# Fitting a minibinder to an unannotated Actinomycetes protein

A tryptophan sits on a strand at one end of this binding site, its broad ring beside a valine and an isoleucine. Acidic and polar side chains make up much of the rest. The target is an unannotated protein from an Actinomycetes bacterium, possibly a single domain of it.

Target sequence: MLDNATEWSDAWVTSDDTIASCSELSISGCVVRDVRFTGADLGALHVDNTIFERCDFSGVVADSIDIVQSELRDCRMDAFSANGGRWHDVAIERCTMRDVSLRGTTWQHAEFAEVMFARADFTNATFEHACFERCDLTEAQFWHASLGGASFPGSRLDAVRGGLAFRGARIDLTQVTDVALTVFEGLEIVVVEE

Starting minibinder, 91 residues: MDRTEESYDLALRRLRRFLRRRGFGSGLDAEALLEYAIDYMEEFGNEARFVVEDADGDRYALIFRARVPLDDDEPFRFYQFRYDDLRRRRR

The two are predicted to dock like this:
């Protein structure tokens, strides 16, 4: 395997091999399909103007990430970890992202559709106008995050955590109980049982 | 499977998303704009660049490319769309 390349540019990429760990990976102007990054340590990850389809990022660790004008569709990303990165103009659709670690990330113009975010860690993340459409956010954590203006149409918020991070968020009537409970938690209002 | 046609569809989808997100929807027909860019590139080169301004005064360069990738067993025309943020005009 000749996987020493650190840059993919303007290409239509597929591979039968799992991508090896590297110190830096840049992907620009590509269509990437059916590629497995499973378990790789990718170092500094830079992505722009790229579409990933049916790729496997499960267990990937990136020391840093900067991803712009890109899409992830039908990808597996369970346990993906990339803290403190920038996600700008990104659409994520029909992906699994259970148990991801995305602490301190910044999201601008992000769209999420049919994403499995169970137990996702968005601690300290900032979202600008995010829409979580038909996502599963069961037990996701938003402590110290910013969700002003975010909406969650059709999404599950069971046991979501984050307290006052939900300031300014938009929810529907089916989501009231779950959000209220974490807001009460953030205000140190104790709910007692009889 | 025609990668030229598929790349056209992918570029069009991304252009539509950008226009919708920035509020250009009813003002700009994405397919007409992409077809215009393609016609331009057929005559003048493999890149077309247009500047647009939204209602808030934010400006964008819309950038279209049509290339034949260098490493190909079967050549195809790869259509792409991207945009760049431009510095806001001073008033």

Every structure and binding outcome here was predicted, and none was measured.

The binder's first helix ran from target W12 toward target H109 and E111, while its second and third strands met target D10, Q69 and D89. Each step edited the baseline, the best binder up to that point.

## Step 1: R20A+R65P+Q80R

The binder with R20A+R65P+Q80R was predicted to fall far below the baseline. No reliable pose emerged. The edits removed the side chains that bridged to target E111 and D10 and hydrogen-bonded to D10 and G29. Proline may also have disrupted the binder's second strand.

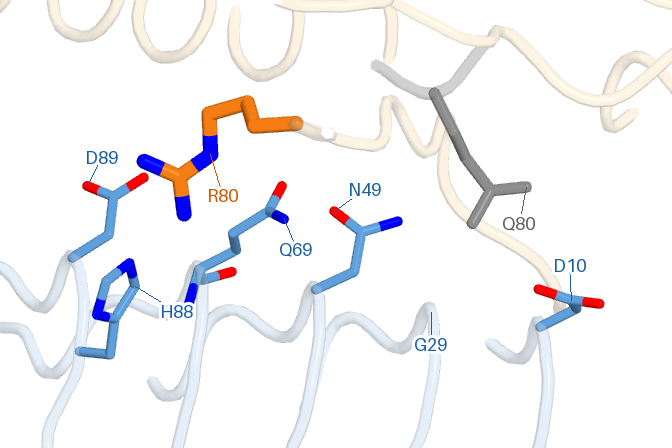
Q80R laid onto the earlier pose near target D10 and G29, with the old side chain gray, the new one orange and target residues blue. Dashes in these pictures mark polar contacts in a single prediction; the text counts only contacts that most of the models share.

## Step 2: R13E+R14I+F78M

Introduced together, R13E+R14I+F78M were a large setback for predicted binding. The pose changed. Helix position 13 lost its salt bridge to target E71, and I14 touched target N49 and Q69 without arginine's hydrogen bonds. On the third strand, M78 gave up phenylalanine's hold around target W12.

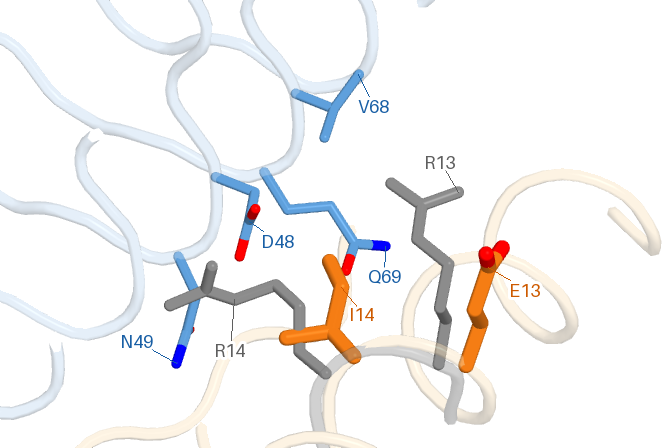
R14I and R13E near target N49 and Q69, with the old binder laid onto the new pose.

## Step 3: R21W+R22Y+D85P

Variant R21W+R22Y+D85P showed a gain in predicted affinity and became the baseline. In the helix, R21 had reached target H109 and E111. W21 also covered D89 and V90, and hydrogen-bonded to H109 and E111. Where R22 had grazed H109, Y22 lay against and hydrogen-bonded to both H109 and D89. P85 made no lasting contact, so the rings, combining broad surfaces with polar groups, probably supplied the gain.

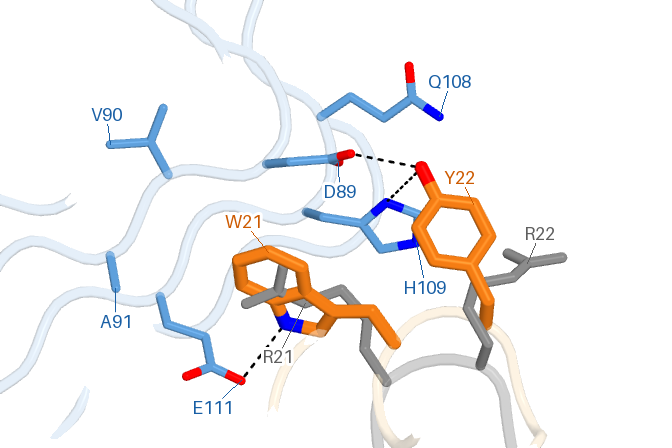
R21W and R22Y beside target D89, V90, H109 and E111.

## Step 4: L10E+R17K+R82K

The L10E+R17K+R82K edits sharply decreased modelled affinity. The binder's E10 and K82 gained salt bridges to target R73 and D48, but K17 lost arginine's bridges to target E71 and E111. Placing a charge against the hydrophobic target I51, where leucine had been, may have been costly.

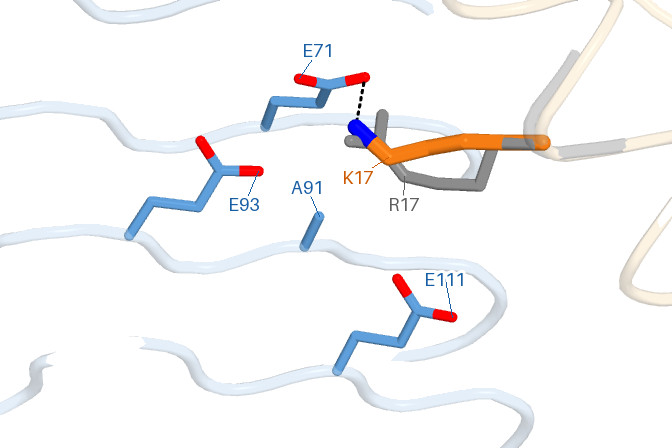
R17K near target E71, A91 and E111.

## Step 5: R3Y+F78H

The binder with R3Y+F78H underperformed the baseline in the prediction. Y3 rested on target W12, as arginine had. H78 hydrogen-bonded to W12 but lost phenylalanine's contacts with target D10, A11 and V31, suggesting that the smaller, more polar ring covered this patch poorly.

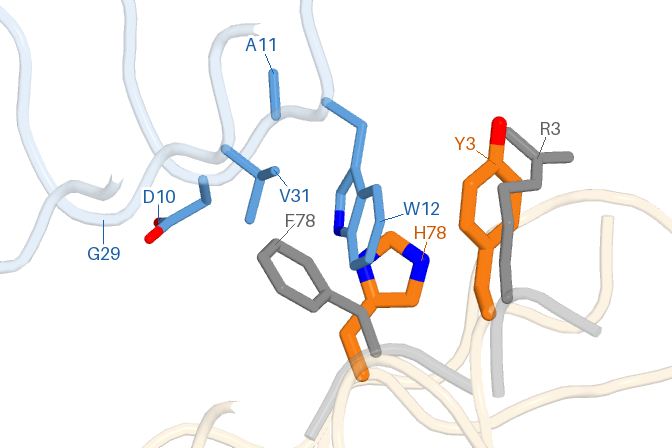
F78H and R3Y around target D10, W12 and V31.

## Step 6: L10I+R17E+R65H

Together, L10I+R17E+R65H were about neutral for predicted binding, and were not kept. I10 preserved the hydrophobic contact with target I51, and H65 lost only a glancing touch on target D10. Despite sitting near the like-charged target E71, E17 found a salt bridge to target R73, which may have offset the bridges it lost.

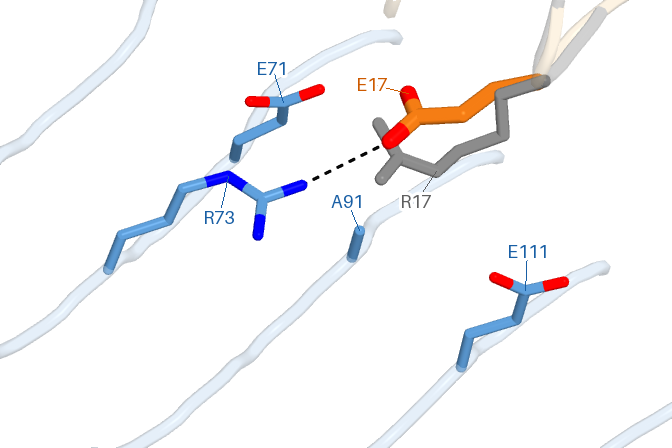
R17E near target E71 and R73.

## Step 7: R3W+Y83S

Variant R3W+Y83S showed a large loss in computed affinity. W3 still met target W12. On the third strand, S83 kept the backbone hydrogen bond to target Q69 but lost tyrosine's packing there and its hydrogen bond to target D89. The pose shifted, and binder F76 left W12.

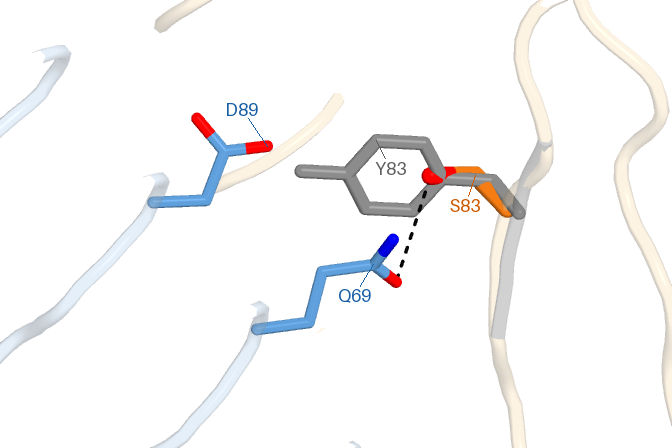
Y83S beside target Q69 and D89.

## Step 8: E6D+Y22F+R67N

The E6D+Y22F+R67N edits left predicted affinity about the same, so the baseline stayed. D6 retained the salt bridge to target R33. F22 remained against target H109 without tyrosine's hydrogen bonds, and N67 let go of target D10's backbone. Those bonds seemed dispensable here, although new contacts with target N49 may have compensated.

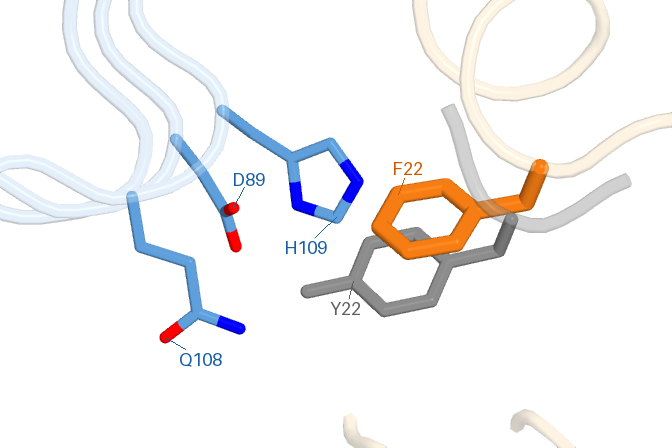
Y22F beside target D89 and H109.

## Step 9: W21F+Y83F

The binder with W21F+Y83F was predicted to bind less well than the baseline. F21 touched target H109 and E111 but no longer reached D89 or V90. F83 kept only the backbone bond to target Q69. Both edits removed a side-chain hydrogen-bond donor facing an acidic residue, a plausible cost.

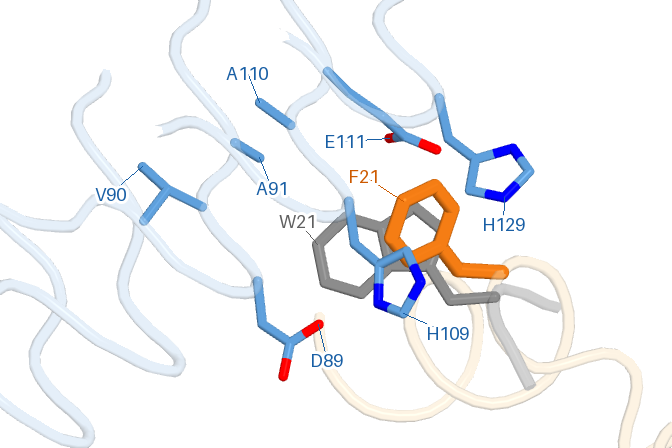
W21F among target D89, V90, H109 and E111.

## Step 10: W21Y+F76R

Introduced as a pair, W21Y+F76R were a major setback for modelled binding. Y21 reproduced much of tryptophan's role, including a hydrogen bond to target E111, but missed V90. In the loop, R76 abandoned target W12, and nearby binder F78 lost target D10 and A11. Loosening at that end may explain much of the drop.

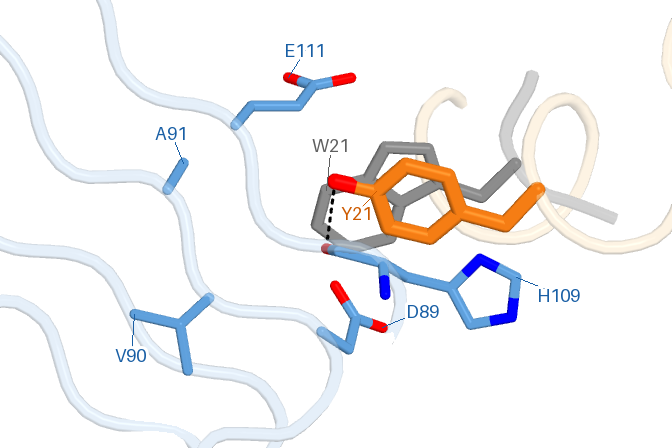
W21Y among target D89, V90, H109 and E111.

## Step 11: L10Y+F78Y

Variant L10Y+F78Y gained predicted affinity and was carried forward as the baseline. L10 had touched only target I51. Y10 spread across W12, V31, I51 and E53, hydrogen-bonding to R33 and E53. Y78 gave up target A11 and V31 but stayed against D10 and W12 and bonded to G29's backbone. Tyrosine seemed to suit a hydrophobic patch with a polar rim, though neither edit was tested alone.

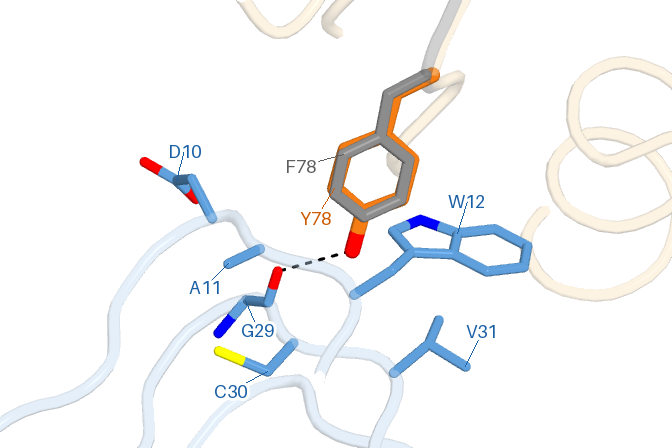
F78Y beside target D10, W12 and G29.

## Step 12: W21Q+R82P

The W21Q+R82P edits greatly reduced predicted affinity. The complex had no dependable pose. Glutamine removed the ring that spanned target D89, V90, H109 and E111. R82 had only brushed the target, but proline there may have distorted the strand whose F81 and Y83 bonded to target N49 and Q69.

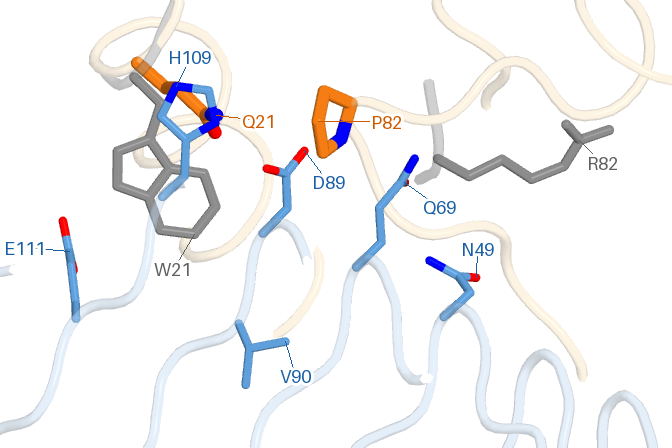
W21Q and R82P laid onto the earlier pose, near target N49, Q69, H109 and E111.

## Step 13: Y22L+R67N

The binder with Y22L+R67N was predicted to trail the baseline badly. L22 lost target D89 and H109, while N67 lost the salt bridge and hydrogen bond to target D10. R67N had been tolerated alongside F22, which points toward the missing ring, although R67 was more engaged in this baseline.

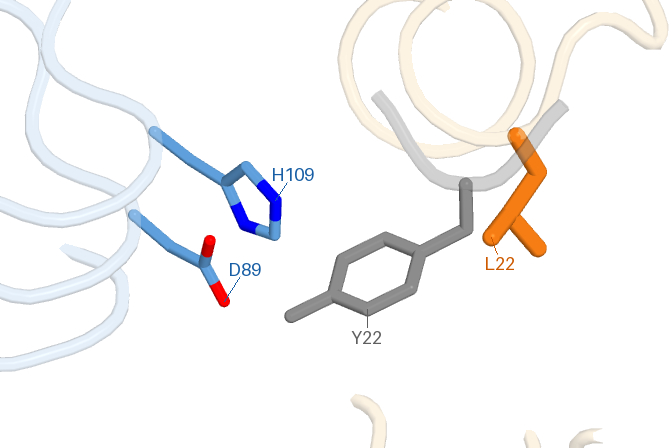
Y22L near target D89 and H109.

## Step 14: S7I+R20Y

Together, S7I+R20Y were a large setback for computed binding. In the helix, I7 pressed against target W12, which serine had scarcely reached, but binder R3 lost its contact there. Y20 made no lasting contact in place of arginine's salt bridge to target E111, and binder W21 lost its hydrogen bond to E111 too.

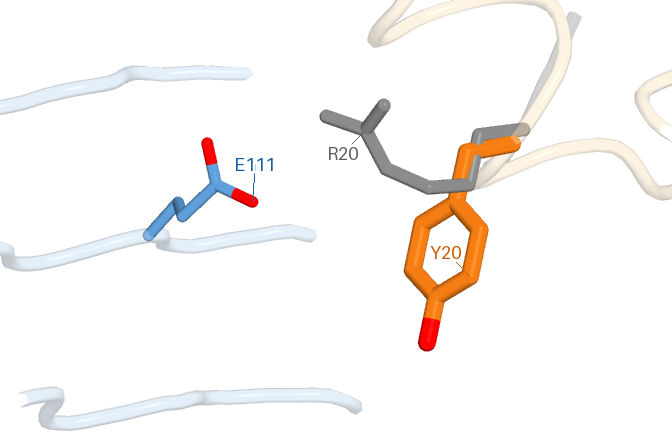
R20Y near target E111.

## Step 15: E6Y+W21N

Variant E6Y+W21N lost predicted affinity. Y6 traded the salt bridge to target R33 for the patch around W12, V31 and I51, apparently displacing binder Y10 toward target T50 and E71. The small N21 kept only target H109 from tryptophan's wide footprint.

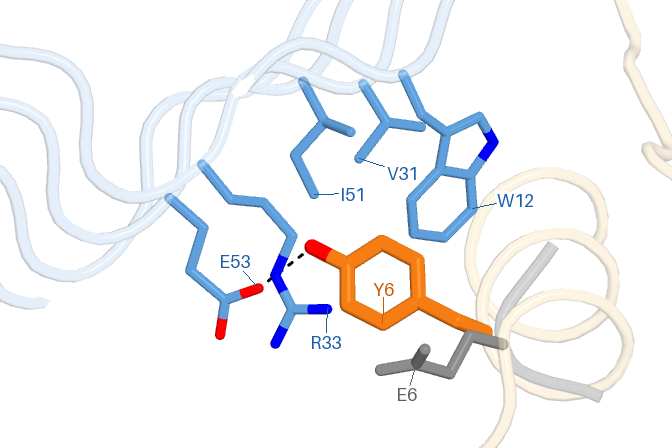
E6Y among target W12, V31, R33, I51 and E53.

## Step 16: F76L+Y83F

The F76L+Y83F edits decreased modelled affinity. L76 failed to hold target W12, and binder Y78 lost target D10 and G29. F83 still lay against target Q69 and D89, but had no hydroxyl to bond with D89. Either edit could have contributed.

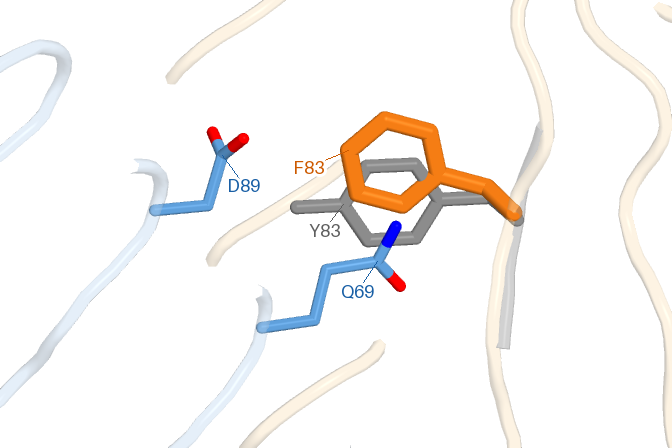
Y83F beside target Q69 and D89.

## Step 17: E6R+Y22I

The binder with E6R+Y22I fell short of the baseline in predicted binding. R6 touched target W12 but replaced the salt bridge to target R33 with a like-charge encounter. I22, like leucine before it, lost target D89 and H109.

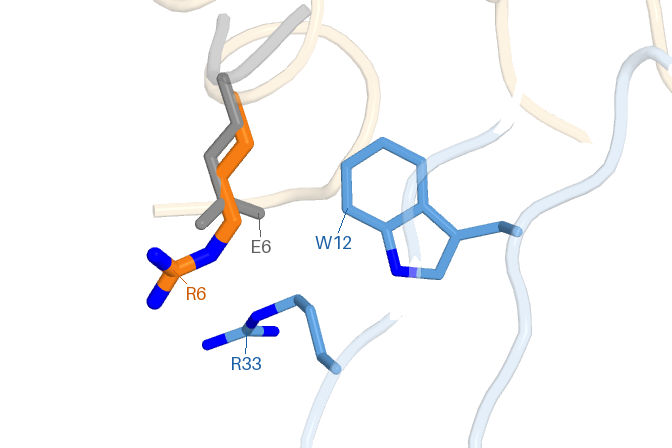
E6R beside target W12 and R33.

## What this target wants

The best design came from step 11. It carried L10Y+R21W+R22Y+F78Y+D85P and was predicted to bind far better than the start, with a confidently modelled interface.

Final sequence: MDRTEESYDYALRRLRRFLRWYGFGSGLDAEALLEYAIDYMEEFGNEARFVVEDADGDRYALIFRARVPLDDDEPFRYYQFRYDPLRRRRR

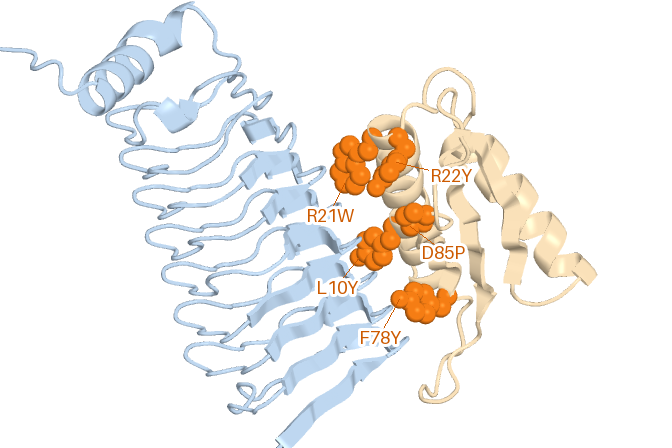
The final complex, with the target pale blue, the binder pale orange and the side chains that differ from the start as orange spheres.

The predictions favored aromatic rings at both ends of the site, though edits always came in groups, so individual roles are inferred. Around target W12, they favored binder Y10, F76 and Y78, with the tyrosine hydroxyls reaching polar neighbors. Around target D89, H109 and E111, they favored tryptophan at binder position 21, tyrosine or phenylalanine at 22, and tyrosine at 83.

Polar contacts supported these rings. The preferred binders kept an acid at position 6 facing target R33, R20 facing target E111, and R13, R14 and Q80 facing target E71, Q69 and D10, respectively. Position 17, near both acidic and basic target residues, tolerated a charge reversal in one combination.

The predictions argued against smaller rings at binder position 21, nonaromatic replacements at 22, 76, 78 or 83, a charge at 10, and proline at strand positions 65 or 82.